Design review of a minibinder against an Afipia carboxidovorans dehydratase

The target was 3-hydroxydecanoyl-[acyl-carrier-protein] dehydratase from Afipia carboxidovorans, an enzyme of bacterial fatty acid synthesis.

Target sequence: MRERQNSYEYEDLLACGRGELFGPGNAQLPLPPMLMFDRIVEITETGGEFGKGVIRAELDVKPDLWFFGCHFKGDPVMPGCLGLDALWQMVGFFLGWTGGSGRGRALGLGDLKFSGQVLPHVMRVQYHIDMKRIMRSRLVLGVADGWLSTDGEIIYRATDLKVGLFQQDAAAQAGK

Starting binder, 69 residues: SDDEDFEEMLKKLSPEFLEFLRRFLREKGVDISDEKIYALFMGNSDDVKFSSEHVILMIEFFRSFADFS

Here is the predicted structure of the unmutated complex.
Amino acid sequence: MRERQNSYEYEDLLACGRGELFGPGNAQLPLPPMLMFDRIVEITETGGEFGKGVIRAELDVKPDLWFFGCHFKGDPVMPGCLGLDALWQMVGFFLGWTGGSGRGRALGLGDLKFSGQVLPHVMRVQYHIDMKRIMRSRLVLGVADGWLSTDGEIIYRATDLKVGLFQQDAAAQAGK
Amino acid sequence: SDDEDFEEMLKKLSPEFLEFLRRFLREKGVDISDEKIYALFMGNSDDVKFSSEHVILMIEFFRSFADFS
Repeated sequence: MRERQNSYEYEDLLACGRGELFGPGNAQLPLPPMLMFDRIVEITETGGEFGKGVIRAELDVKPDLWFFGCHFKGDPVMPGCLGLDALWQMVGFFLGWTGGSGRGRALGLGDLKFSGQVLPHVMRVQYHIDMKRIMRSRLVLGVADGWLSTDGEIIYRATDLKVGLFQQDAAAQAGK
Repeated sequence: SDDEDFEEMLKKLSPEFLEFLRRFLREKGVDISDEKIYALFMGNSDDVKFSSEHVILMIEFFRSFADFS
């Protein structure tokens, strides 16, 4: 069993995607090419805007990111929904990291606003999640606000990102 | 306009990408407006409201396309 850390490198993210970080049946990041960040630079149970925890991640923008070649030829741009998916992935990771059991599933979104694009000349995408509420009853449910910035400028804002952790029955249904 | 932005985007798609998108939307039986597809693809919203179901479906589209490619 791995010790809980406050930052994670790329190999740790791959281990999470293989079910090796939090164990089988628990939170897993997607594997490449759907994994949308290279590292978690900070994760803590305290702090953030709501005092309920924060998680920050980064993606180094490279010319060979798969979507730049097909989305679109002559006009490459990172799909906006994939940046949003990264934010949901981070909430799921946080819940698993705090000891929540079950597979992560995006359940909801409040408001989402795009005000800029991730273009190939960007050096780095930065992701930020402020955990707002964690409910631990029959299910673990996390609610967070988040944003994405390029080279220090915020270009996506999302509120009330909701992720739930689902055990056994949810995993069997998801397999269908 | 939003319709014109979507049509301009479609002109940049390869025939293979466009056919994959059309097939995906037809097979899922999804009623998502051109405006929302454009916003989710380009990362460019102008007070467009999104349902989580539609965002999840477009993420699934890119996952499926990445696997196809």

The target's site combined a helical stretch from Gly80 to Trp88, strand residues including Leu112 and Phe114, and a patch running from Trp66 to a loop bearing His71, Phe72 and Asp75. All structures and changes in binding were computed, and none was measured. Each step mutated the parent sequence, meaning the best binder up to that point.

Step 1 made p.Leu40Ala in the binder's third helix, where leucine lay against target Cys81 and Phe114 and shared backbone hydrogen bonds with Gly80 and Cys81. For this variant, predicted affinity declined sharply, and the mutation was dropped. No reliable binding pose emerged. Alanine has the same backbone groups, so the missing nonpolar bulk was the likely cause.

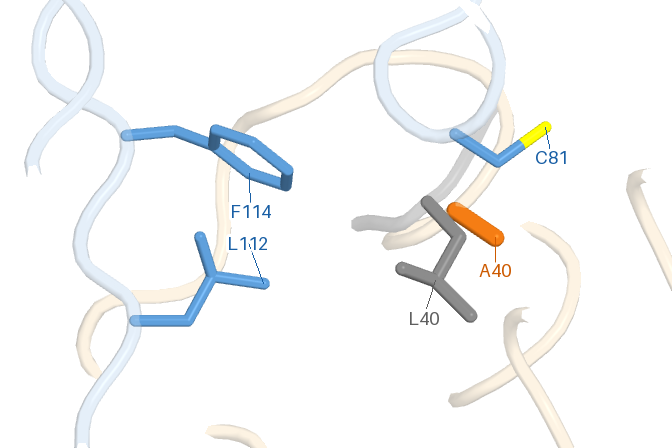
The p.Leu40Ala site, with the old side chain in gray, the new one in orange, and target Cys81, Leu112 and Phe114 in blue. These views use one predicted model apiece and draw its polar contacts as dashes; the text goes by what most predictions agree on, which may be fewer bonds.

Step 2 tried p.Lys12Arg/p.Val55Leu. Binder Lys12, in the first helix, touched target Phe72 and formed a salt bridge with Asp75, while binder Val55, in the fourth, met target Leu84 and Trp88. Modelled binding was worse than that of the parent sequence, which was retained. The variant could not be placed with confidence. Both mutations preserved chemical character but changed shape, and either could have spoiled the fit.

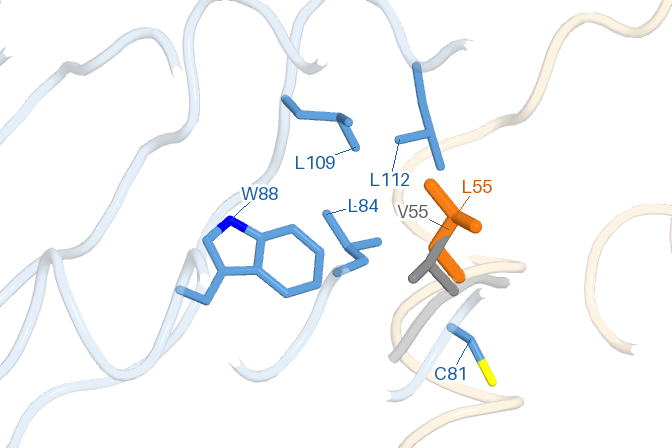
The p.Val55Leu mutation beside target Cys81, Leu84, Trp88, Leu109 and Leu112.

Step 3 introduced p.Val55Ile alone, replacing the same valine next to target Leu84 and Trp88. This seemed not to matter for predicted binding and was not kept. Isoleucine held both contacts and reached target Leu109, while binder Phe17 lost touch with target Phe72. There was apparently room for a larger beta-branched side chain, but no net reward.

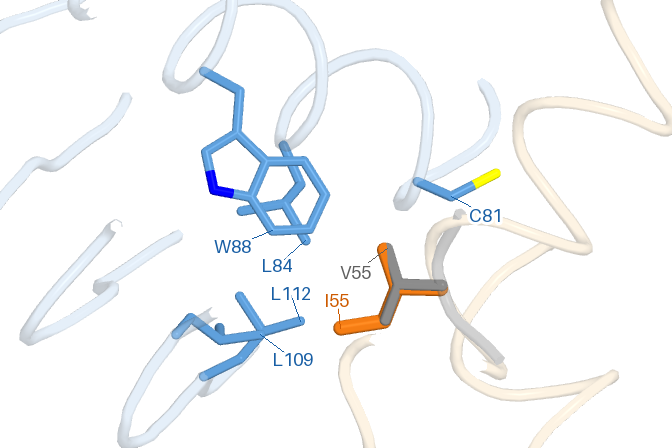
The p.Val55Ile mutation among target Leu84, Trp88 and Leu109.

Step 4 combined p.Ala39Leu/p.Phe50Pro. Binder Ala39, in the third helix, only grazed target Phe114, whereas the binder's loop residue Phe50 rested on target Leu112 and Phe114. The pair was computed to be harmful to binding and was discarded. The complex became uncertain. Proline may have removed useful aromatic packing on the strand, although crowding by the new leucine was also possible.

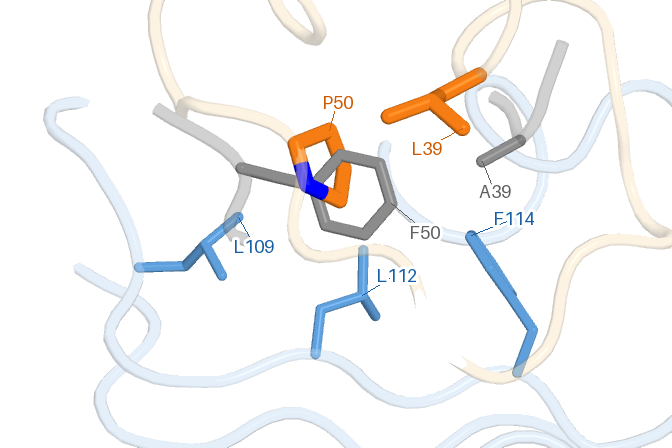
The p.Ala39Leu/p.Phe50Pro mutations near target Leu109, Leu112 and Phe114.

Step 5 made p.Ser52Gly early in the binder's fourth helix, where serine sat against target Trp88 and Gly108. Predicted affinity fell, so serine stayed. The model offered no dependable pose, but glycine plausibly gave up a small contact and loosened the helix.

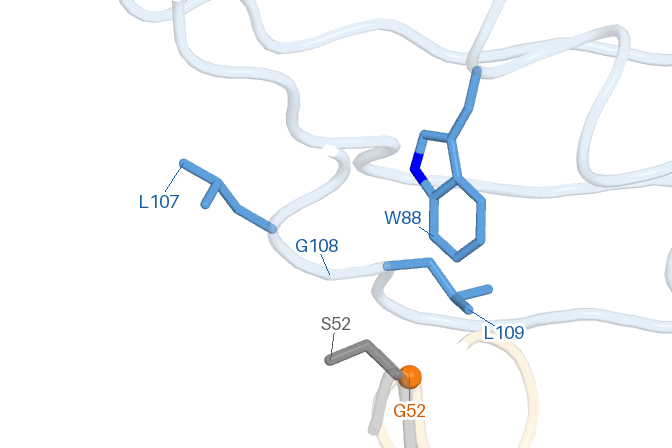
The p.Ser52Gly site with target Trp88, Leu107, Gly108 and Leu109.

Step 6 tested p.Phe41Asp in the binder's third helix. The phenylalanine leaned on target His71, and its backbone formed hydrogen bonds with His71 and Gly80. Binding was predicted to be far worse than that of the parent sequence, and the mutation was rejected. No convincing arrangement was found. The cost of partly burying a negative charge was one likely explanation.

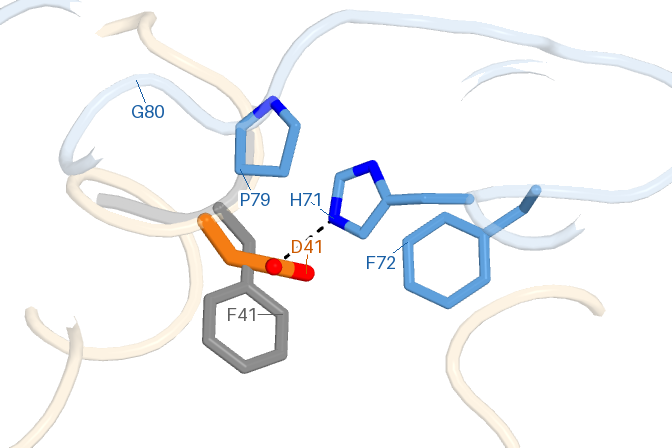
The p.Phe41Asp mutation beside target His71, Phe72, Pro79 and Gly80.

Step 7 placed p.Ile59Pro/p.Phe62Val in the binder's fourth helix. The isoleucine contacted target Cys81, Asp85 and Trp88, and the phenylalanine nestled among target Trp66, His71, Pro79, Cys81 and Leu82. The pair seemed to hurt modelled binding badly and was not carried forward. Its pose was unresolved. Proline probably disrupted the helix, and valine may have left a cavity, but their effects could not be separated.

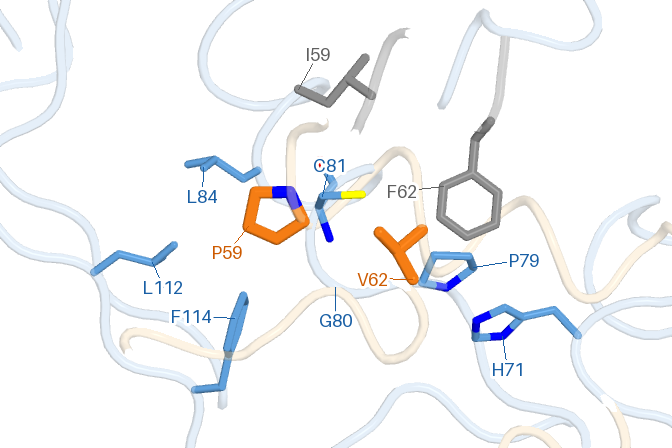
The p.Ile59Pro/p.Phe62Val variant laid onto the earlier design's pose, with target His71, Pro79, Cys81 and Leu84.

Step 8 made p.Phe41Val, again replacing the binder ring that lay on target His71. In the prediction this was harmful to binding, and the parent sequence stood. The new contacts could not be established. The setback was smaller than with aspartate, consistent with an uncharged side chain being easier to accommodate here.

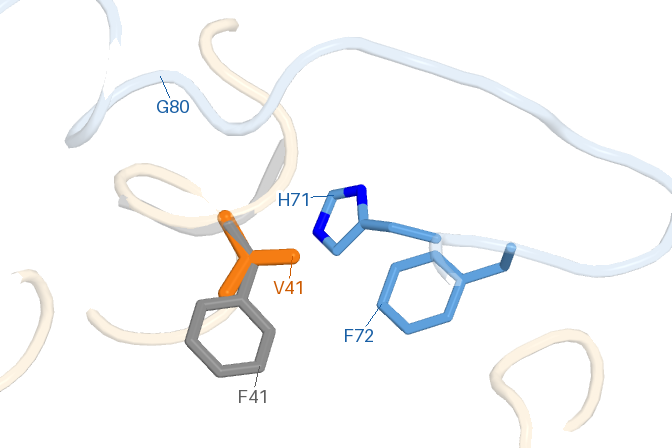
The p.Phe41Val mutation beside target His71, Phe72 and Gly80.

Step 9 introduced p.Phe65Trp late in the binder's fourth helix, where phenylalanine touched target Cys70. Predicted affinity improved, and the variant became the parent sequence. Tryptophan touched the same cysteine, while binder Phe17 lost its contact with target Phe72. The larger ring may have covered more surface, but the contacts did not explain the gain.

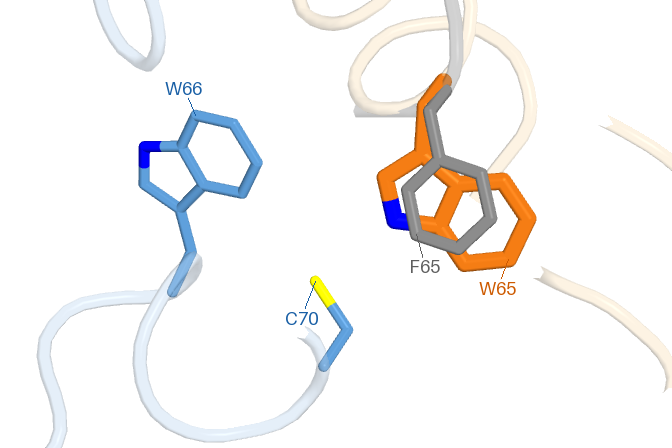
The p.Phe65Trp mutation near target Trp66 and Cys70.

Step 10 made p.Asn44Thr in a binder loop, where asparagine rested against target Gln117. Computed binding was better than that of the parent sequence, and the mutation was kept. Threonine only brushed target Phe114 and Gln117, but neighbouring binder Ser45 gained a hydrogen bond to the backbone of target Phe114. The benefit may have been indirect, through a better-seated loop.

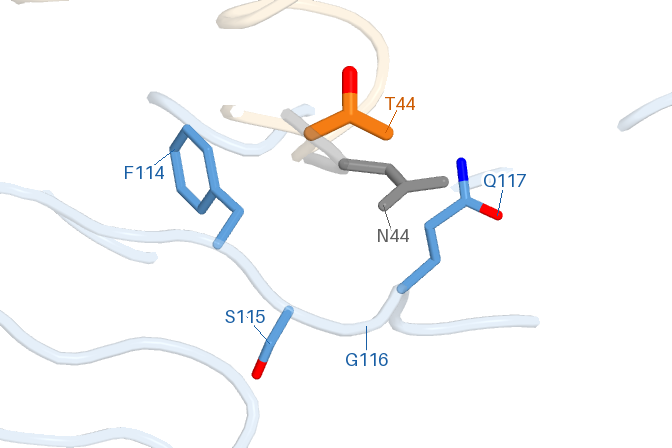
The p.Asn44Thr mutation alongside target Phe114, Ser115, Gly116 and Gln117.

Step 11 paired p.Phe62His/p.Ala66Val in the fourth helix. Binder Phe62 occupied the pocket around target His71 and Pro79, and binder Ala66 touched target Trp66. The pair seemed to help predicted binding, and both mutations joined the parent sequence. Histidine kept the pocket contacts except target Cys81 and added a hydrogen bond to target His71, while valine reached target Pro33 as well as Trp66. Binder Lys12 gained a backbone hydrogen bond with target Lys73, and binder Ser45 lost its bond. A polar ring suited to the target histidine, fuller nonpolar packing, or both could have been responsible.

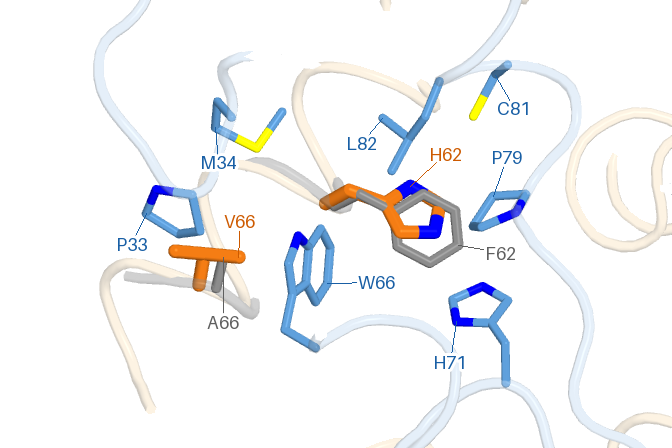
The p.Phe62His/p.Ala66Val mutations among target Pro33, Trp66, His71, Pro79 and Leu82.

Step 12 tried p.Phe41Thr, at a point when binder Phe41 lay against target His71 and Phe72. For modelled binding this was inconsequential, and phenylalanine was retained. Threonine kept both contacts and made a backbone hydrogen bond with target Gly80. Among other shifts, target Phe72 exchanged binder Met9 and Lys12 for binder Ser14 and Phe17. The ring thus appeared dispensable in this background. The similarly shaped valine had been tested in an earlier parent sequence, so the difference could not be assigned to threonine's hydroxyl.

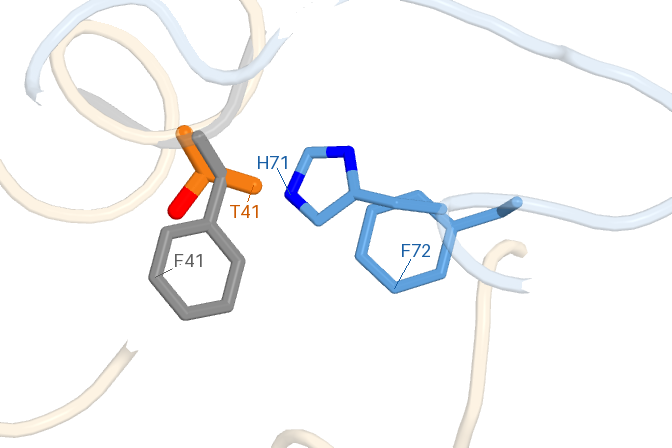
The p.Phe41Thr mutation beside target His71 and Phe72.

Step 13 made p.Leu40Thr, replacing the binder leucine that still sat against target Cys81 and Phe114. Predicted affinity dropped steeply, and leucine stayed. Threonine preserved the backbone hydrogen bonds to target Gly80 and Cys81 but lost the packing, and binder Ser52 parted from target Trp88. Together with the alanine result, this suggested that the position needed a large nonpolar side chain.

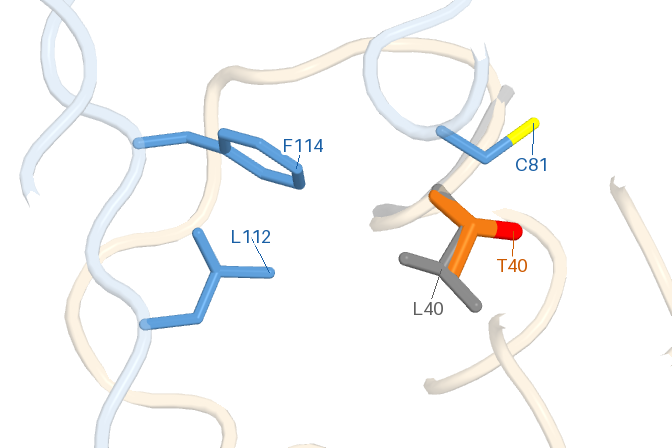
The p.Leu40Thr mutation near target Cys81, Leu112 and Phe114.

Step 14 introduced p.Met42Lys in the binder's third helix. Methionine contacted target Phe72 and Val77, with a backbone hydrogen bond to target Gln117. Binding was expected to be better than that of the parent sequence, and the mutation was adopted. Lysine gave up Val77, kept the other contacts and formed a salt bridge with target Asp75, while binder Ser45 regained its bond to target Phe114. Lysine probably suited this spot because its long chain could lie along the ring while its charged tip met the acid.

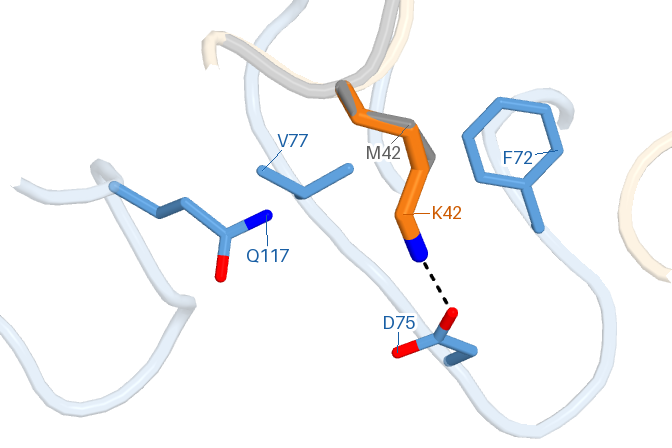
The p.Met42Lys mutation among target Phe72, Asp75, Val77 and Gln117.

Step 15 tested p.Ser14Glu/p.Glu16Asp, in a binder loop and the adjoining second helix, where neither original residue had a lasting contact with the target. The pair seemed to hurt computed binding and was left out. Neither new residue engaged the target. Binder Trp65 and Val66 picked up target Trp66 and Met34, respectively, but binder Lys12 lost its packing and salt bridge with target Asp75. The added negative charge may have diverted that lysine, or aspartate may have weakened the helix.

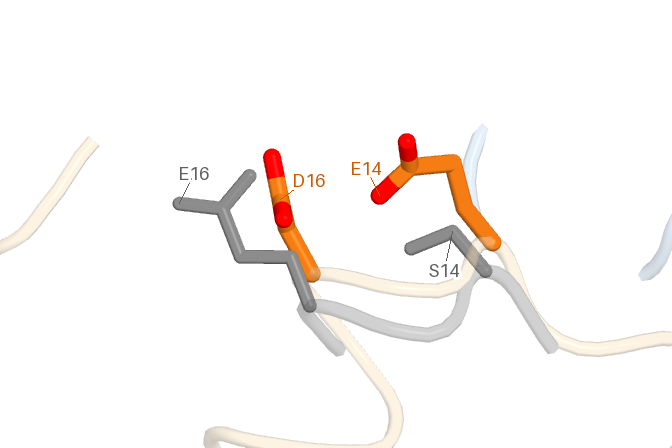
The p.Ser14Glu/p.Glu16Asp mutations, with no target residue close enough to be drawn.

The best design came from step 14 and carried p.Met42Lys/p.Asn44Thr/p.Phe62His/p.Phe65Trp/p.Ala66Val. Its interface was modelled with confidence, and its predicted binding was far better than that of the starting binder.

Final sequence: SDDEDFEEMLKKLSPEFLEFLRRFLREKGVDISDEKIYALFKGTSDDVKFSSEHVILMIEFHRSWVDFS

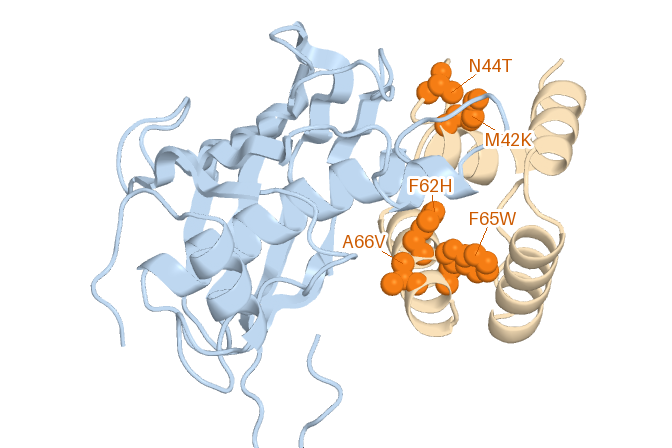
The whole final complex, with the target in pale blue, the binder in pale orange and the side chains that differ from the start as orange spheres.

Overall, the predictions favored a nonpolar core with well-matched polar contacts around it. Binder position 40 needed leucine-like bulk against target Cys81 and Phe114, in addition to its backbone hydrogen bonds. Binder Phe50 covered target Leu112 and Phe114, while binder Ser52, Val55, Ile56 and Ile59 surrounded target Trp88, with isoleucine also tolerated at 55. Near target Phe72 and Asp75, the favored binder had lysines at 12 and 42. It also had threonine at 44, tryptophan at 65, and histidine at 62 with valine at 66, these last two supported only as a pair. Binder position 41 accepted phenylalanine or threonine against target His71.

In the binder, the predictions argued against small or polar residues at 40, aspartate or valine at 41, and glycine at 52. Proline at 50 or 59, added negative charge near Lys12, and p.Lys12Arg/p.Val55Leu also looked best avoided, though that evidence came only from paired mutations.